The target was the anti-sigma factor antagonist from Micromonosporaceae.

Target sequence: MGYNVETGKEAAMVSKYGISITNGVCGIKLAGELDFANSEQVSDWLFNVIEKNSCPVFELDLAELGFLDSSGISVLVIAARLINRRGAKLQSVNPQPAVRRVIDTTGVNTVLGLR

Starting minibinder: SDSAEEAIELLEALQNFLDYLKDRGGDSYEPLLRSFERRLERLIEEARSGGGDEDEIFDAIIELLDEMADLFARLQ

Predicted complex (target, then binder):
């Protein structure tokens, strides 16, 4: 008769994400992995957060994101477009070296506001 | 106008990414790399002309980026 709630909890442990709002900055934290296996779940949450919050600045905190593939890159670029279309700014901070390399090589560092 | 500038910026980033892939992919991936190049050139032309649907152009950019990033992962 279908899954119980505990099965969904294990899927959420592969990727952790949250939001905090301080002084007009919506801080979005992504932890674990963002990849083919979880991109739909993460995008559903992320796009809803962007839609429901009127922050002038969104900040991606990537400090605990250890892996990013092509599906994950697509999610982040779409999120950047959604933020920009509302006149808000996206910035990104603290990428780990492997994630930084992917972002820089693909050139999406510019749309993610990564310095 | 802002959306068109955003698309052009991303397409220019993809040109640099394509150059990177060409240097790494060699002859084995030449047909795929040529396909990426043609699609990228078409999207740049469409974005600069101002005649296309900006949402459709962006969706095509995302699709191309996804395929290029898949190749990048295979070359690692």
């Amino acid at each position: 008769m279908g899954y119980n709630v505990e099965t969904g909890k294990e899927a959420a442990m592969v990727s952790k994400y949250g939001i905090s709002i301080t002084n007009g900055v919506c801080g979005i934290k992504l932890a674990g992995e963002l990849d083919f296996a979880n991109s739909e779940q993460v995008s559903d949450w992320l796009f809803n957060v962007i839609e429901k919050n009127s922050c002038p600045v969104f900040e991606l905190d990537l400090a605990e994101l250890g892996f990013l593939d092509s599906s994950g890159i697509s999610v982040l670029v779409i999120a950047a477009r959604l933020i920009n279309r509302r006149g808000a700014k996206l910035q990104s901070v603290n990428p780990q070296p492997a994630v930084r390399r992917v972002i820089d090589t693909t050139g999406v560092n510019t749309v993610l506001g990564l310095r | 106008s802002d959306s068109a500038e955003e698309a052009i910026e991303l397409l220019e980033a993809l040109q640099n990414f394509l150059d990177y892939l060409k240097d790494r992919g060699g002859d084995s991936y030449e047909p795929l790399l040529r396909s990426f190049e043609r699609r990228l050139e078409r999207l740049i032309e469409e974005a600069r002309s101002g005649g296309g649907d900006e949402d459709e152009i962006f969706d095509a950019i995302i699709e191309l980026l996804d395929e290029m990033a898949d190749l990048f992962a295979r070359l690692q």

All structures and outcomes here were predicted by computation, and none was measured in an experiment.

## Trial 1: Glu9

First, a comment on lysine in place of Glu9, in the binder's first helix: it seemed not to matter for predicted binding. The glutamate had no lasting contact with the target, and the lysine only grazed the target's Thr110. The starting design remained the current lead.

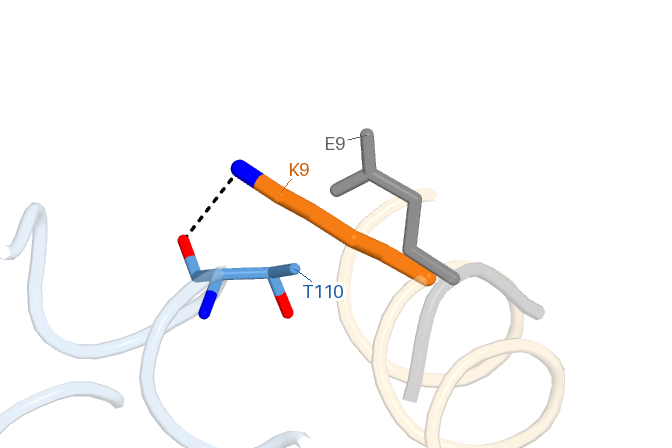
Lysine in place of Glu9 beside the target's Thr110, with the old side chain gray, the new one orange and the target blue. Dashes in these pictures mark polar contacts in a single prediction; the text goes by what most predictions agree on, which may be fewer bonds.

## Trial 2: Phe72

With threonine in place of Phe72, in its third helix, the binder was predicted to bind far less strongly. The ring had rested against the target's Val102 and Thr105, whereas threonine hardly reached Thr105, probably leaving that surface uncovered. The binder's Gln76 also lost its hydrogen bond to the target's Arg101.

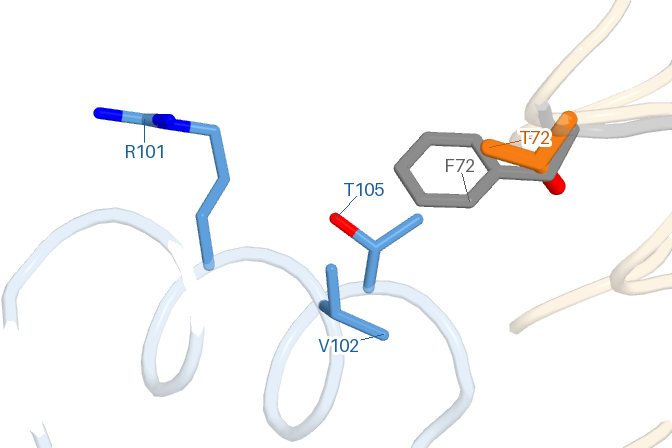
Threonine in place of Phe72, with the target's Arg101, Val102 and Thr105.

## Trial 3: Asp66

What leucine in place of Asp66 did, basically, was reduce predicted binding sharply. This third-helix position traded a hydrogen bond to the target's Ser70 for packing against Ser70 and Ser74, and the binder's Ser3 lost its hydrogen bond to the target's Arg81. Perhaps leucine was too bulky beside those small, polar serines.

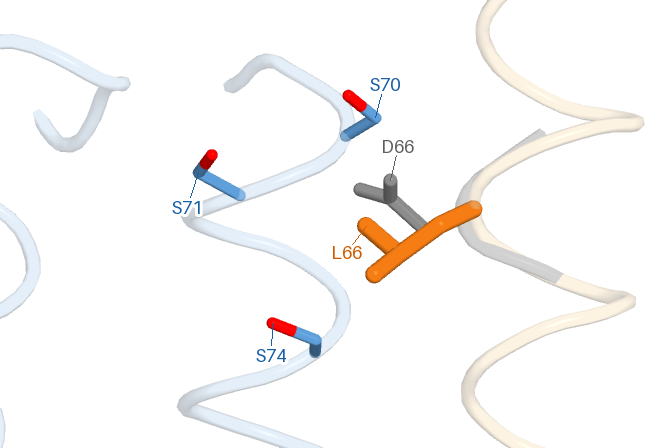
Leucine in place of Asp66, with the target's Ser70, Ser71 and Ser74.

## Trial 4: Asp66

Now, when it came to alanine in place of Asp66, predicted binding got better, and this became the current lead. Alanine also gave up the hydrogen bond, just brushing the target's Ser70 and Ser74, but the binder's Ile62 now settled against Ser74. Taken with the leucine result, this suggested that a small side chain let the surfaces fit together better.

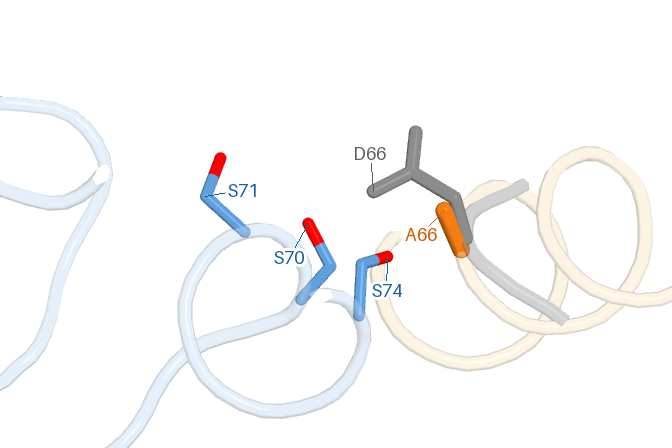
Alanine in place of Asp66, with the target's Ser70, Ser71 and Ser74.

## Trial 5: Phe17

Histidine in place of Phe17, in the binder's first helix, seemed to hurt predicted binding badly. Both rings lay against the target's Thr105 and Thr106, so the contacts alone did not explain it. Possibly the threonine methyl groups favored a less polar partner.

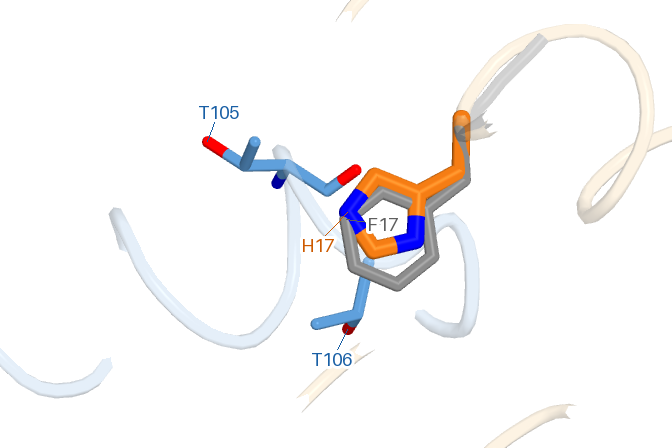
Histidine in place of Phe17, with the target's Thr105 and Thr106.

## Trial 6: Phe17

Given methionine in place of Phe17, the binder was expected to bind much less strongly. Methionine kept the target's Thr106 but let go of Thr105, and the binder's Tyr20 and Phe72 lost their packing with the target's Thr105 and Val102, respectively. A flexible hydrophobic chain apparently could not replace the flat ring.

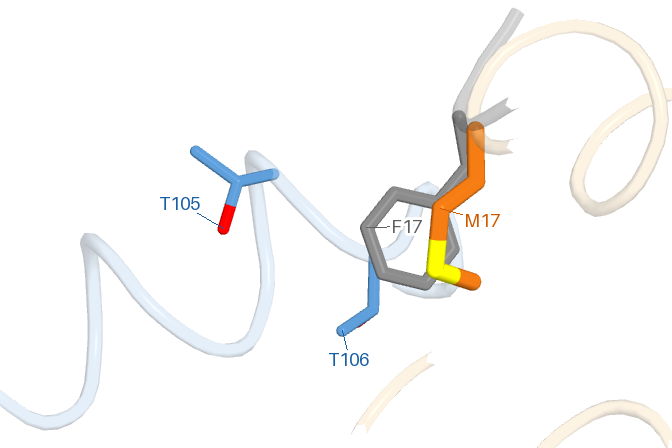
Methionine in place of Phe17, with the target's Thr105 and Thr106.

## Trial 7: Gln76

What glutamate in place of Gln76 did was leave predicted binding about as it was. At the binder's tail, a hydrogen bond to the target's Arg101 became a salt bridge. However, the binder's Arg24 now sat near that arginine, and repulsion may have offset any gain. The mutation was not kept.

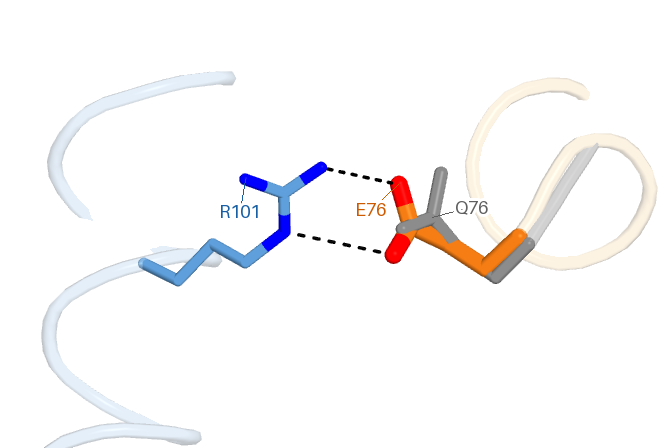
Glutamate in place of Gln76, with the target's Arg101.

## Trial 8: Asp55

As for arginine in place of Asp55, in the binder's third helix, predicted binding got far worse. The aspartate had formed salt bridges with the target's Arg81 and Arg85. The new arginine found no stable partner, presumably because it brought positive charge to an already positive patch.

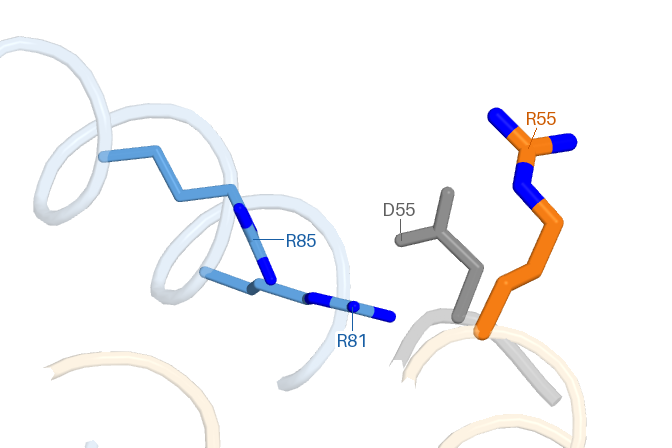
Arginine in place of Asp55, with the target's Arg81 and Arg85.

## Trial 9: Gln76

Aspartate in place of Gln76 seemed to make little difference to predicted binding, and was not kept. Like glutamate, it turned the hydrogen bond with the target's Arg101 into a salt bridge. A charge pair at a chain end, probably mobile and exposed to water, may have been worth little extra.

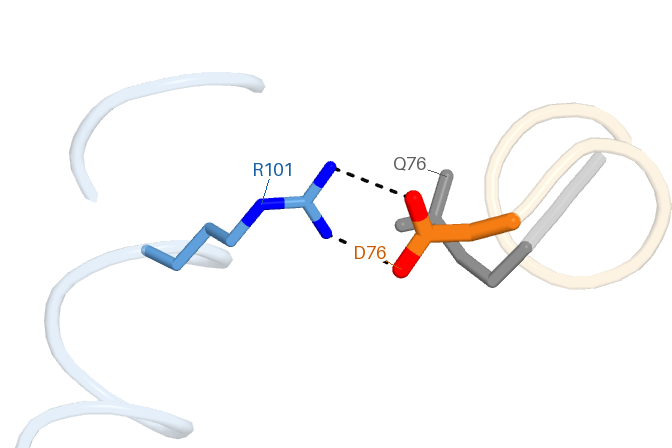
Aspartate in place of Gln76, with the target's Arg101.

## Trial 10: Leu65

With aspartate in place of Leu65, in its third helix, the binder was predicted to bind far more weakly. Leucine had nestled against the target's Ile73 and Val108. The variant could not be placed reliably, so its contacts were unknown, but burying a charge among those hydrophobic residues would likely have been costly.

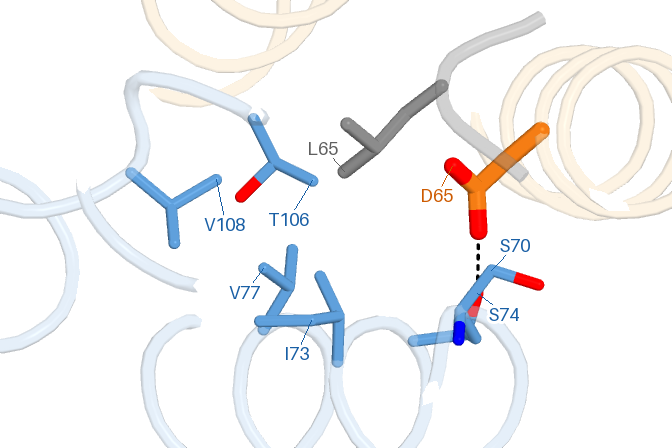
Aspartate in place of Leu65, with target residues including Ile73, Thr106 and Val108.

## Trial 11: Asp70

What histidine in place of Asp70 did was reduce predicted binding. The binder's aspartate, on the third helix, had made a hydrogen bond to the target's Ser70, which histidine only skimmed. Losing that bond was the likely cost.

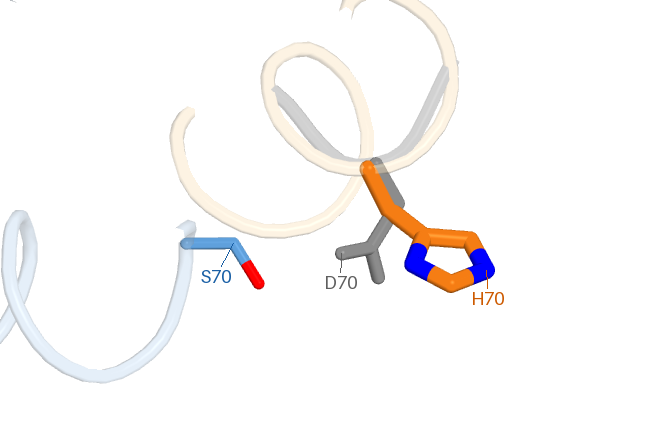
Histidine in place of the binder's Asp70, with the target's Ser70.

## Trial 12: Leu65

When it came to tyrosine in place of Leu65, modelled binding got much worse. Tyrosine kept the target's Val108, touched Thr106 and hydrogen-bonded to its backbone, but lost Ile73. The binder's Ser3 also lost its bond to the target's Arg81, and the binder's Ile62 its packing with the target's Ser74. The larger, more polar side chain probably fitted poorly.

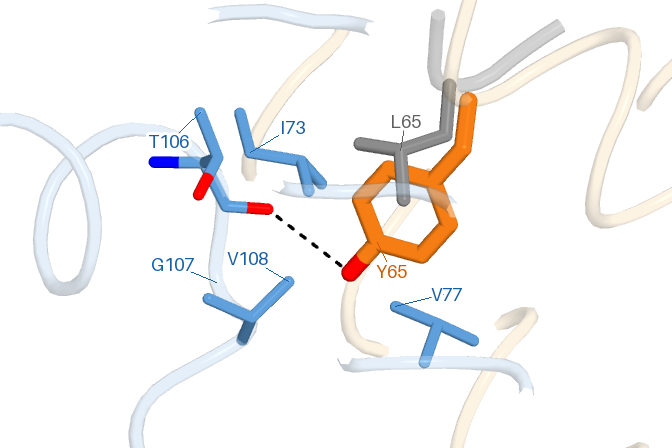
Tyrosine in place of Leu65, with target residues including Ile73, Thr106 and Val108.

## Trial 13: Phe17

The verdict on tyrosine in place of Phe17: it seemed to hurt predicted binding greatly. The ring still met the target's Thr105 and Thr106, but the binder's Phe72 and Ile62 lost their packing with the target's Val102 and Ser74, respectively. One added hydroxyl may have disturbed the wider fit.

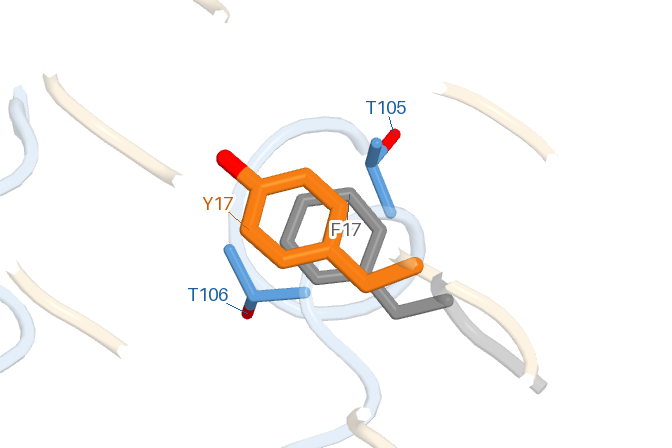
Tyrosine in place of Phe17, with the target's Thr105 and Thr106.

## Trial 14: Phe17

Once the binder had serine in place of Phe17, it was expected to bind far less strongly. Serine hydrogen-bonded to the backbone of the target's Thr105, but the ring's packing was gone, as was that between the binder's Phe72 and the target's Val102. The new bond apparently could not repay the lost nonpolar contact.

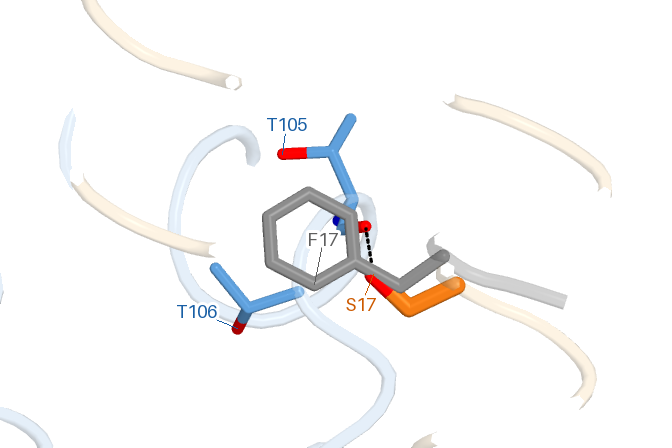
Serine in place of Phe17, with the target's Thr105 and Thr106.

## Trial 15: Glu54

Basically, aspartate in place of Glu54 left predicted binding as it was, and the current lead stood. Either acid, on the binder's third helix, made only glancing contact with the target's Arg81. The binder's Ser3 lost its hydrogen bond to that arginine without evident cost.

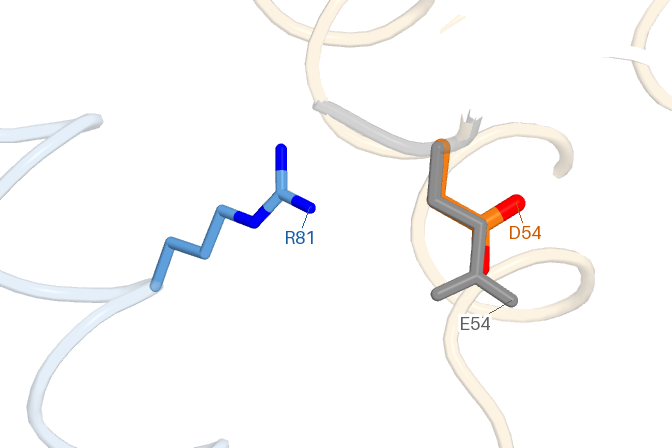
Aspartate in place of Glu54, with the target's Arg81.

## Trial 16: Asp55

Now, with glutamate in place of Asp55, predicted binding stayed about where it was, so aspartate was retained. The longer acid preserved the salt bridges to the target's Arg81 and Arg85 while some contacts shifted elsewhere. Charge seemed to count for more here than length.

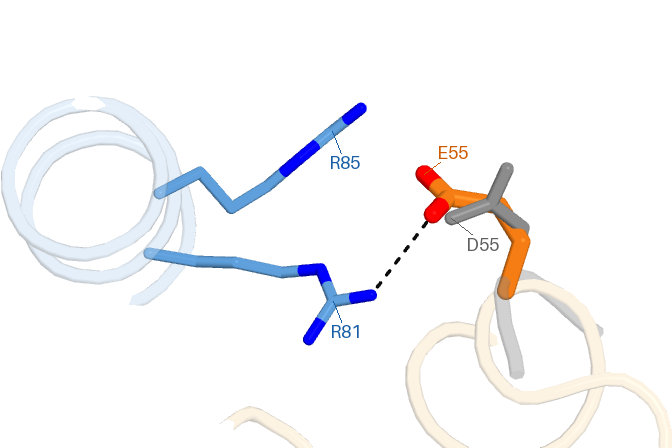
Glutamate in place of Asp55, with the target's Arg81 and Arg85.

## Trial 17: Ala13

Phenylalanine in place of Ala13, in the binder's first helix, appeared to damage predicted binding severely. Alanine had sat against Gly107 in a target loop. No trustworthy arrangement emerged for the variant, plausibly because a large ring had no room so near the target's backbone.

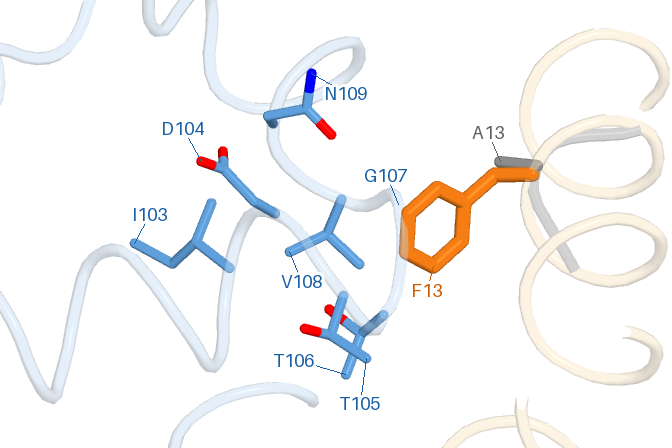
Phenylalanine in place of Ala13, overlaid on the current lead's pose, with the target's Ile103 through Asn109.

## Trial 18: Leu65

Carrying histidine in place of Leu65, the binder was predicted to bind much less strongly. Histidine kept the contacts with the target's Ile73 and Val108 and added a hydrogen bond to the backbone of Thr106, so the contacts did not explain the drop. As with aspartate and tyrosine, polarity in a hydrophobic spot may have been the trouble.

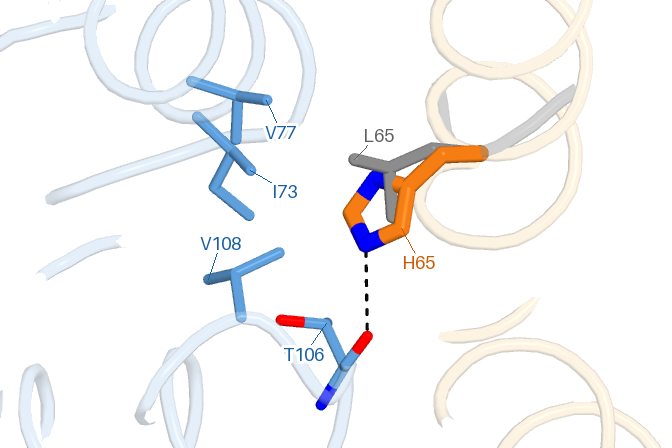
Histidine in place of Leu65, with the target's Ile73, Val77, Thr106 and Val108.

## Trial 19: Glu6

What phenylalanine in place of Glu6 did was boost predicted binding, making this the current lead. This first-helix position gave up a salt bridge to the target's Arg81, and the ring instead lay against Ala80, Arg81, Asn84 and Val111. The binder's Glu9 and Leu10 also gained packing around the target's Val111, although the binder's Ser3 and Ile62 lost their respective contacts with the target's Arg81 and Ser74. The broader nonpolar coverage probably outweighed those losses.

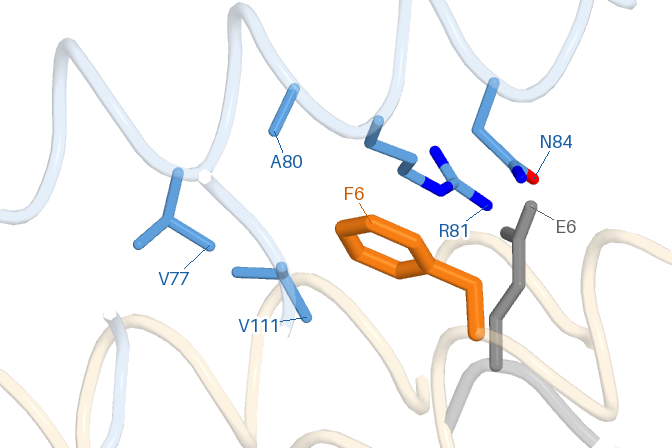
Phenylalanine in place of Glu6, with the target's Val77, Ala80, Arg81, Asn84 and Val111.

## What the predictions favored

The best design overall carried alanine in place of Asp66 and phenylalanine in place of Glu6. It was predicted to bind far better than the start, with a confidently modelled interface.

Final sequence: SDSAEFAIELLEALQNFLDYLKDRGGDSYEPLLRSFERRLERLIEEARSGGGDEDEIFDAIIELLAEMADLFARLQ

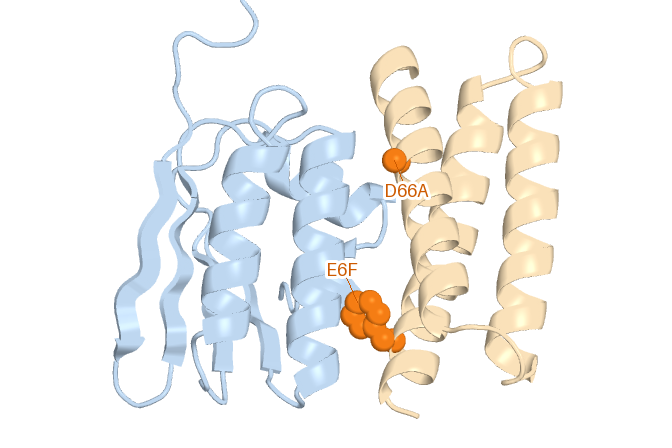
The whole final complex, with the target pale blue, the binder pale orange and the binder's Phe6 and Ala66 side chains as orange spheres.

The predictions favored a closely fitted nonpolar core on the binder's first and third helices: Phe17 against the target's Thr105 and Thr106, Leu65 against its Ile73 and Val108, and Phe72 against its Val102 and Thr105. The binder's Phe6 extended that surface toward the target's Ala80 and Val111. The binder's Leu10, Phe58 and Ile62 gathered around the target's Val77, though they were never varied.

Around this core, the binder fared best with small side chains at positions 13 and 66, an acid at 55 facing the target's Arg81 and Arg85, and aspartate at 70 for the target's Ser70. Binder positions 9, 54 and 76 tolerated the mutations tried. The changes to avoid, by these predictions, were bulk at the small positions, positive charge at 55, and smaller or more polar side chains in the core, even those that added a hydrogen bond.